Engineer: The target is an exported protein from Pectobacterium: MKKAFVALCLGLCSLSVFAEKAPVRVQTRIASGNWYAGPYYPRISVTALTDSVVVKDIAVNRGNCQHLSKESWKPVRLRFGSSFETTFKSKNWGAACNVLEIIVETDQGIWEFQVE

The starting design is a 76-residue minibinder: DSPAEARQRGIEEFVAIAQRVIRREGVDELDERIVRRYYRELRPVGEARGLSLRDIRHIVVGVILDVIDERRLAAQ

Computed backbone of the complex, before any changes:
């Protein structure tokens, strides 16, 4: 994803700038009020910004975090404004999963999101 | 068998037992009372496999969440 390119073109959008908008928005929740899950089981919420999108997979921290229920994971179709939430963990039990990068694979492309 | 391999095996055995115990009754939400209940039941099992109390707590929480997420995904 060319996010830096998009930022540079704010004043020149009428000049044929190729800026692709992601069909989803992502949010991470590290529940500060959920003392026993904290940084170990982050939750990632994905919301559709287009009429329909299929979320095929989500990769967190380039695979150093994985789906908590990976055997149960399946692609999710979302309609505009619909969302789902799923849980990740470190690939090593007991280690924290501090989300830095989220890659969402969709039927409309692969989209990268930076956290913080 | 190295110490790292022994630790991994202990974790895997404990996870399998915890999954069976927690799935037996099912669980719909994560809260302190549920965590404390299963931690109490499973602590001796984890200690027998060389796990620290911190590891046992983290794994119990993770298995509860795993069961919750499995049930939510199955209901879609």

Where do they meet?

Analyst: Every structure and outcome here is a model's prediction, not a measurement. The binder's third helix lies along target Tyr40, Tyr41, Arg43 and the stretch from Leu68 to Trp73. Its first helix touches target Trp93, while its second helix and the preceding loop meet the patch at target Trp35 and Tyr36.

Engineer: I only have budget for variants that improve binding. Does V61L with D69F qualify?

Analyst: It doesn't; predicted binding drops sharply. In the third helix, binder Val61 rests against target Tyr36 and Tyr41, while binder Asp69 forms a salt bridge with target Arg43 and a hydrogen bond to Thr87. Phenylalanine's ring can make neither bond, but the variant has no reliable pose, and either swap could be responsible.

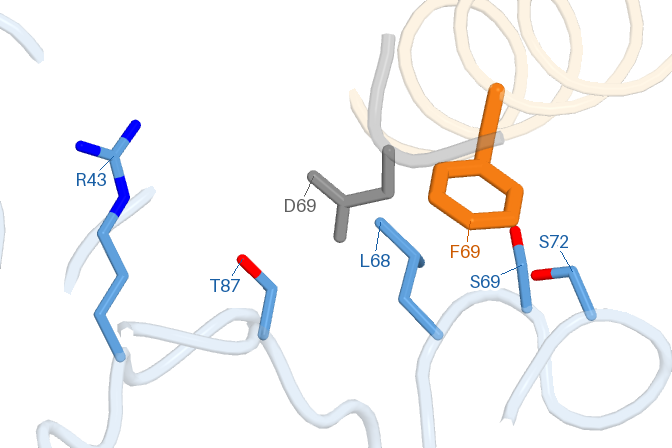
D69F near target Arg43 and Thr87, with the old side chain gray, the new one orange and target residues blue. Here and below, any dashes link polar atoms that lie close in one sampled model; a bond that most other predictions lack is treated as absent in the text.

Engineer: If the running best acquires E32L and V61M, which way does binding move?

Analyst: Downward, the model predicts. Binder Glu32, in the second helix, lies against target Trp35 and Tyr36. Leucine removes its charge, and methionine may be too long for binder Val61's aromatic niche. The new contacts are uncertain.

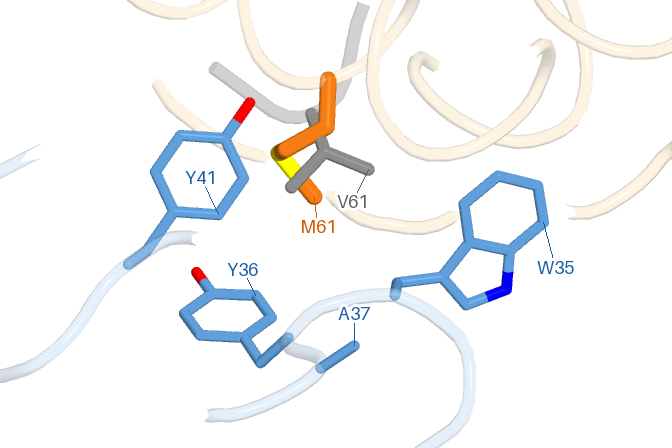
V61M among target Trp35, Tyr36 and Tyr41.

Engineer: Would I regret ordering L30M with G62N?

Analyst: Probably; computed binding gets much worse, with no dependable placement. Binder Leu30, in the loop, contacts target Tyr36 through packing and a backbone hydrogen bond. Binder Gly62, in the third helix, grazes target Tyr41, Leu68 and Trp93, where there may be little room for a side chain.

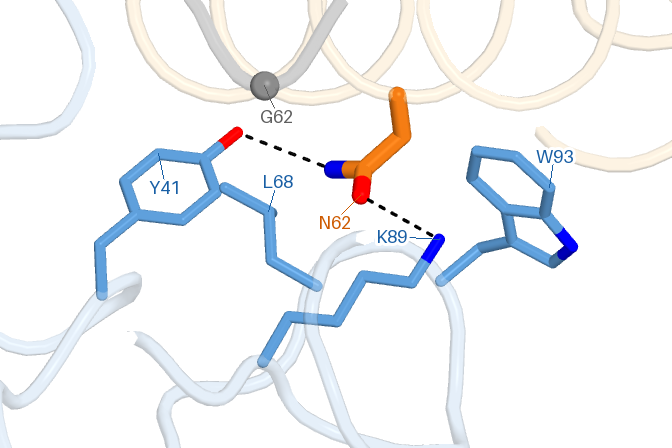
G62N beside target Tyr41, Leu68 and Trp93.

Engineer: Characterise the binding outcome of R54H with E70L.

Analyst: Impaired, in the prediction. In the third helix, binder Arg54 hydrogen-bonds to target Tyr40, and binder Glu70 brushes target Ser69 and Ser72. The shorter histidine may not reach that tyrosine, though the pose is too uncertain to tell.

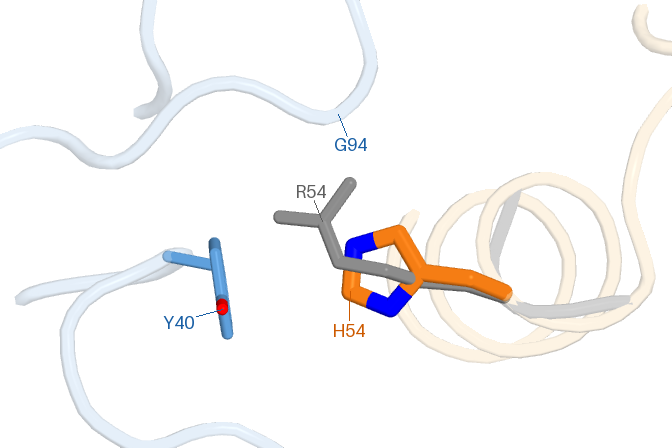
R54H near target Tyr40 and Gly94, with the variant overlaid on the earlier pose.

Engineer: Does R72E earn a place in my budget?

Analyst: It does; predicted binding goes up. Binder Arg72, late in the third helix, holds a positive charge near target Arg43. Glutamate replaces that likely repulsion with a salt bridge, which plausibly explains the gain. This becomes the running best.

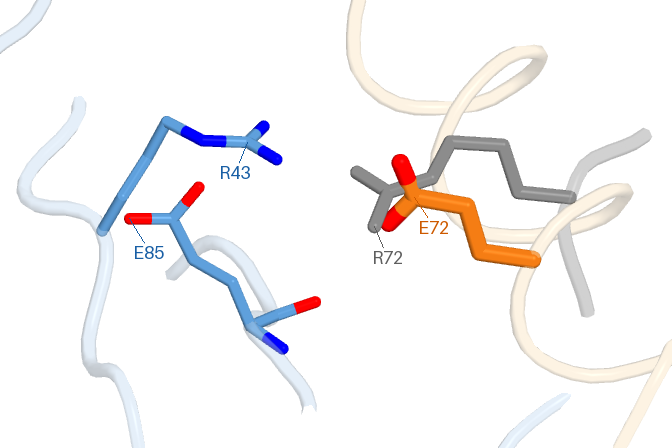
R72E with target Arg43 and Glu85.

Engineer: Suppose it then acquires L30A. Where does binding go?

Analyst: Downward, by the prediction. Binder Leu30 leans on target Tyr36, and alanine's lone methyl group probably covers less of that ring. No trustworthy pose emerges to confirm it.

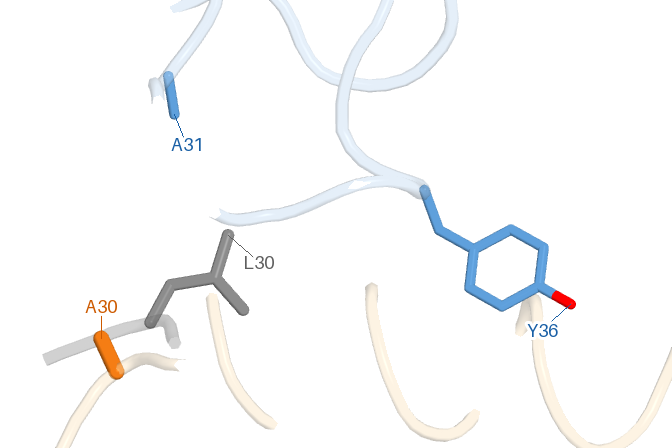
L30A beside target Ala31 and Tyr36.

Engineer: Is E32N with D66E an order I'd regret?

Analyst: No, modelled binding improves greatly, and both swaps join the running best. Binder Glu32 by now touches target Asn34, whereas the neutral asparagine settles against Trp35. In the third helix, binder Asp66 touches target Leu68 and hydrogen-bonds to Ser69; the longer glutamate gives up those bonds and packs against both. Better packing may be the reason, but this step can't divide the credit.

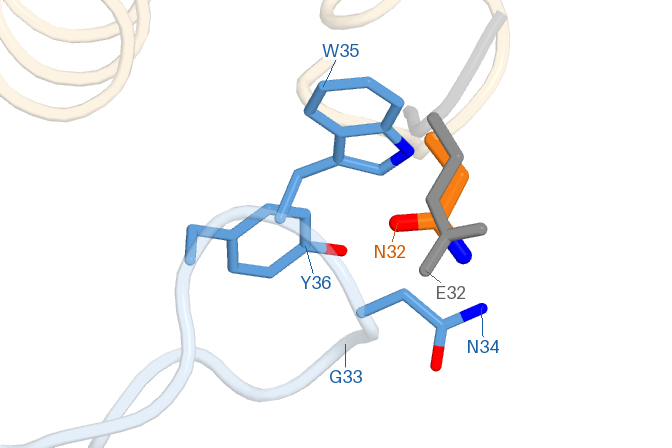
E32N alongside target Asn34, Trp35 and Tyr36.

Engineer: How would you characterise D31R with V63Y?

Analyst: Severely impaired binding is predicted. Binder Asp31, in the loop, only skims target Tyr36, and binder Val63, in the third helix, has no consistent target contact. Charge reversal or added bulk could matter, but with no settled pose, the contacts don't explain the loss.

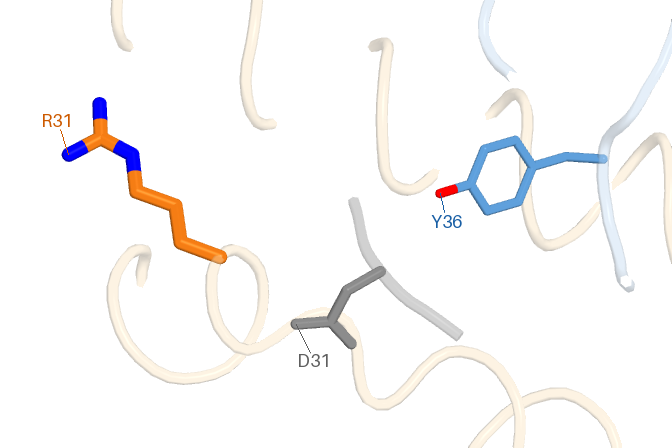
D31R near target Tyr36, with the variant overlaid on the earlier pose.

Engineer: Does G62D alone qualify for the budget?

Analyst: It doesn't; expected binding falls steeply, and the binder can't be placed reliably. Where binder Gly62 sits close to target Tyr41, Leu68 and Trp93, aspartate probably forces both bulk and charge into a tight, hydrophobic space.

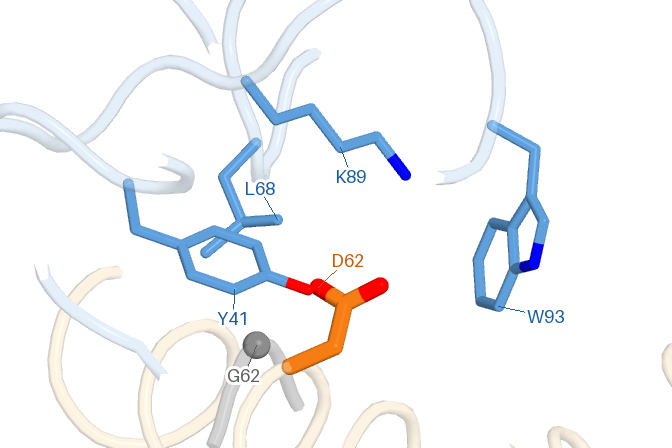
G62D among target Tyr41, Leu68, Lys89 and Trp93.

Engineer: Which way would Y39V with D69Y move binding?

Analyst: Far downward, in the model, leaving the pose unresolved. Binder Tyr39, in the second helix, packs against target Trp35, and binder Asp69 now bonds with target Arg43, Thr86 and Thr87. Valine offers less surface and tyrosine lacks the negative charge, so both patches may suffer.

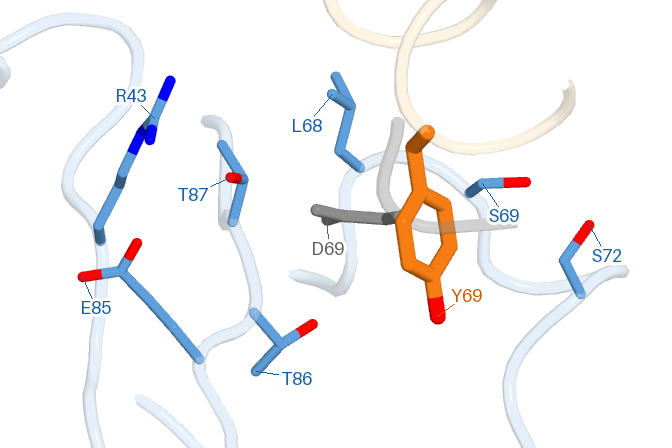
D69Y near target Arg43, Thr86 and Thr87.

Engineer: Would I be sorry to order R36V with E70Q?

Analyst: Probably; predicted binding is much worse. At binder position 36, in the second helix, valine touches target Trp35 as arginine does, and binder Gln70 still skims target Ser69 and Ser72. The harm may be indirect: binder Leu65 loses target Arg43, and binder Asp69 loses its hydrogen bond to target Thr86.

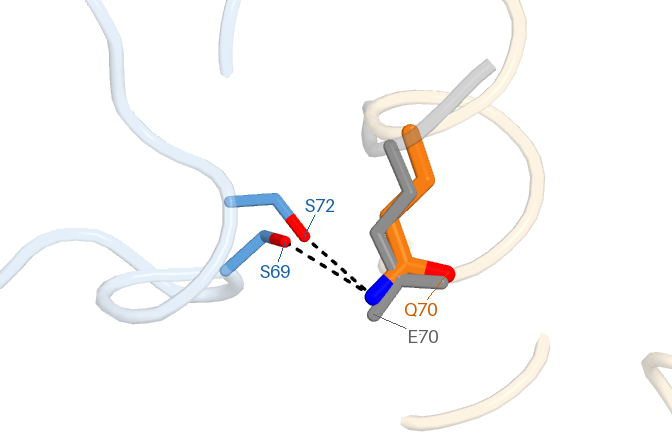
E70Q beside target Ser69 and Ser72.

Engineer: Characterise D69E with L73F.

Analyst: Weaker computed binding. Binder Glu69 keeps hydrogen bonds to target Thr86 and Thr87 but loses the Arg43 salt bridge, suggesting that length matters as well as charge. At the third helix's end, binder Phe73 touches target Ser72 and Trp73 as leucine does, but lacks the backbone hydrogen bond to Lys74.

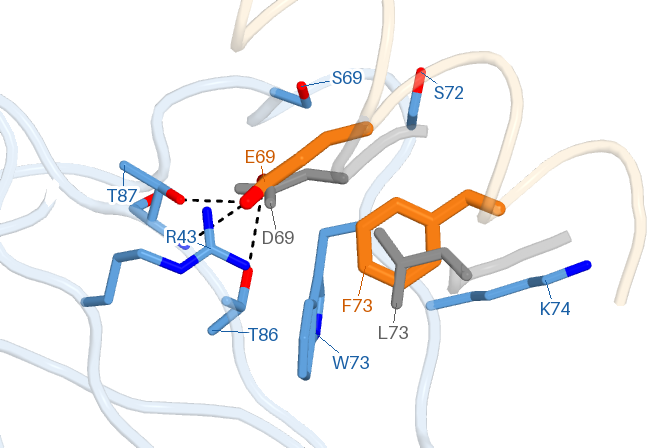
D69E and L73F with target Arg43, Trp73, Lys74 and Thr87.

Engineer: Is N32M with G62L worth my budget?

Analyst: No; predicted binding goes far down. Binder Met32 reaches target Tyr36 as well as Trp35, and binder Leu62 presses on target Tyr41 and Leu68. However, binder Val15 and Val35 lose target Trp93 and Tyr36 respectively, and binder His58 loses its backbone hydrogen bond to target Tyr41. Leucine may wedge the surfaces apart.

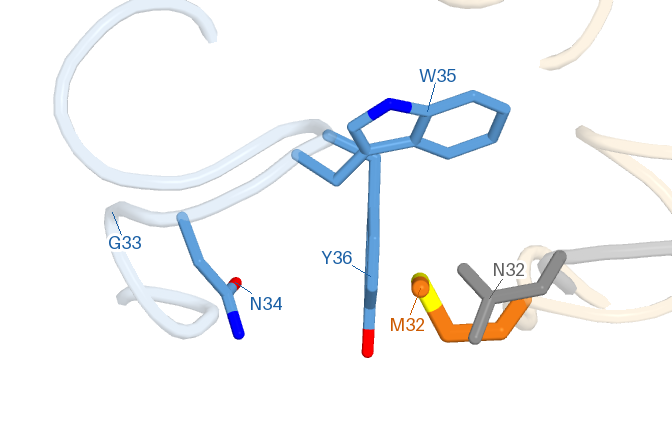
N32M alongside target Trp35 and Tyr36.

Engineer: If the running best takes V63F, where does binding head?

Analyst: Sharply downward, the model says. Unlike valine, binder Phe63 reaches target Trp93, and binder Asp69 gains a hydrogen bond to target Ser69. Yet binder Val35 leaves target Trp35, and binder Leu65 leaves target Arg43 and Thr87. The large ring may shift the binder at the expense of existing packing.

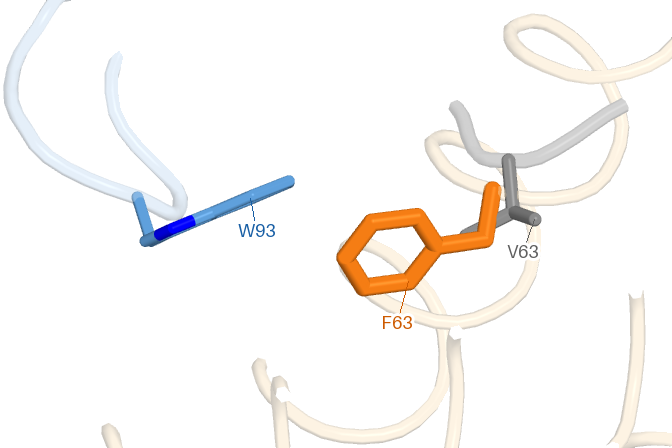
V63F next to target Trp93.

Engineer: Would I regret V15I with L73R?

Analyst: Probably; expected binding is far weaker. In the first helix, binder Ile15 loses valine's contact with target Trp93. Binder Arg73 keeps target Trp73 but loses Ser72 and the Lys74 backbone bond. A hydrogen bond gained between binder Arg54 and target Tyr40 apparently doesn't compensate.

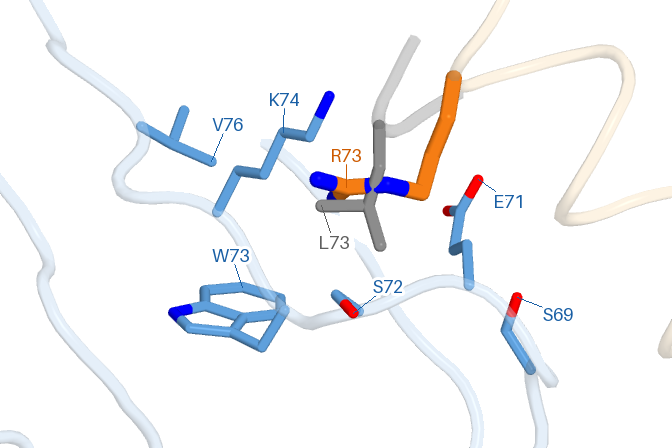
L73R near target Ser72, Trp73 and Lys74.

Engineer: What is the binding outcome of I59L with E72R?

Analyst: Improved, in the prediction, so both swaps carry forward. In the third helix, binder Leu59 keeps isoleucine's contact with target Trp93. Binder Val63 now joins it, and binder Gln76 reaches target Lys74. Binder Glu72 by this step only grazes target Phe84 and Glu85, so restoring arginine breaks no salt bridge, though it again sits near target Arg43. Leucine's different branching may suit the tryptophan, but neither swap is isolated in this step.

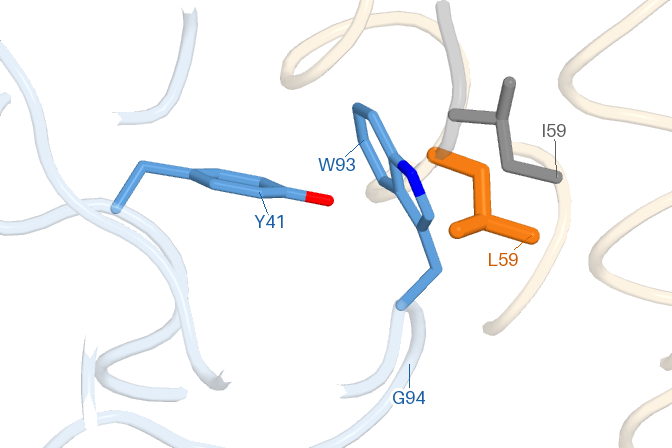
I59L with target Tyr41, Trp93 and Gly94.

Engineer: Does L30V with L73A qualify?

Analyst: It doesn't; predicted binding is about flat, and the running best stands. Binder Leu30 now only brushes target Ala31 and Tyr36, whereas valine rests on Trp35. Binder Ala73 keeps target Ser72 but loses Trp73, Lys74 and Phe84. Gains and losses may cancel.

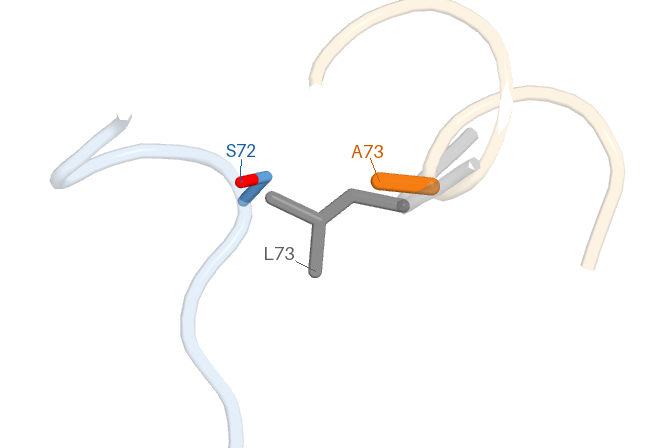
L73A beside target Ser72, with the old binder overlaid on the new pose.

Engineer: Which design comes out best overall?

Analyst: The one with E32N, I59L and D66E, with binder position 72 back at arginine. It has a confidently modelled interface and is predicted to bind far better than the start: DSPAEARQRGIEEFVAIAQRVIRREGVDELDNRIVRRYYRELRPVGEARGLSLRDIRHLVVGVILEVIDERRLAAQ

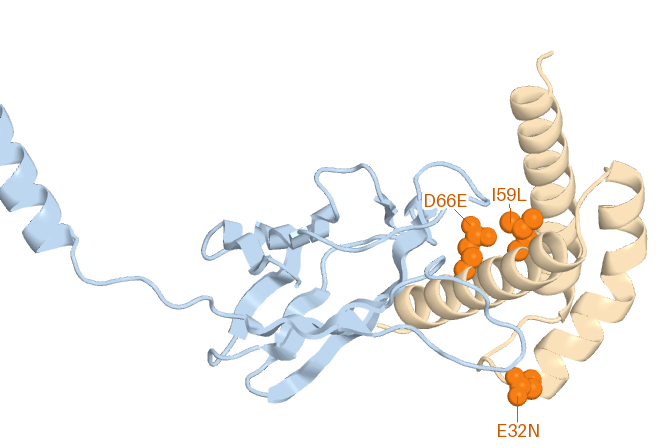
The final complex, with the target pale blue, the binder pale orange and side chains that differ from the start as orange spheres.

Engineer: So what does this target want from a binder?

Analyst: The predictions favor covering its aromatic residues without crowding them. Target Trp93 takes medium-sized hydrophobic side chains: binder Ile11, Val15, Leu59 and Val63. Target Trp35 is surrounded by binder Asn32, Val35, Arg36, Tyr39 and Arg57, while target Tyr41 meets binder His58, Val61 and Leu65. Further along, they favor binder Glu66 against target Leu68 and Ser69, and the short, acidic binder Asp69 hydrogen-bonding to target Thr87.

On the binder, they argue against replacing Gly62, putting an aromatic ring at 63 or cutting Leu30 down to alanine. Larger residues at 69 also fare poorly, though always alongside another swap. Glutamate at 72 appears helpful when it reaches target Arg43, but the best design does without it.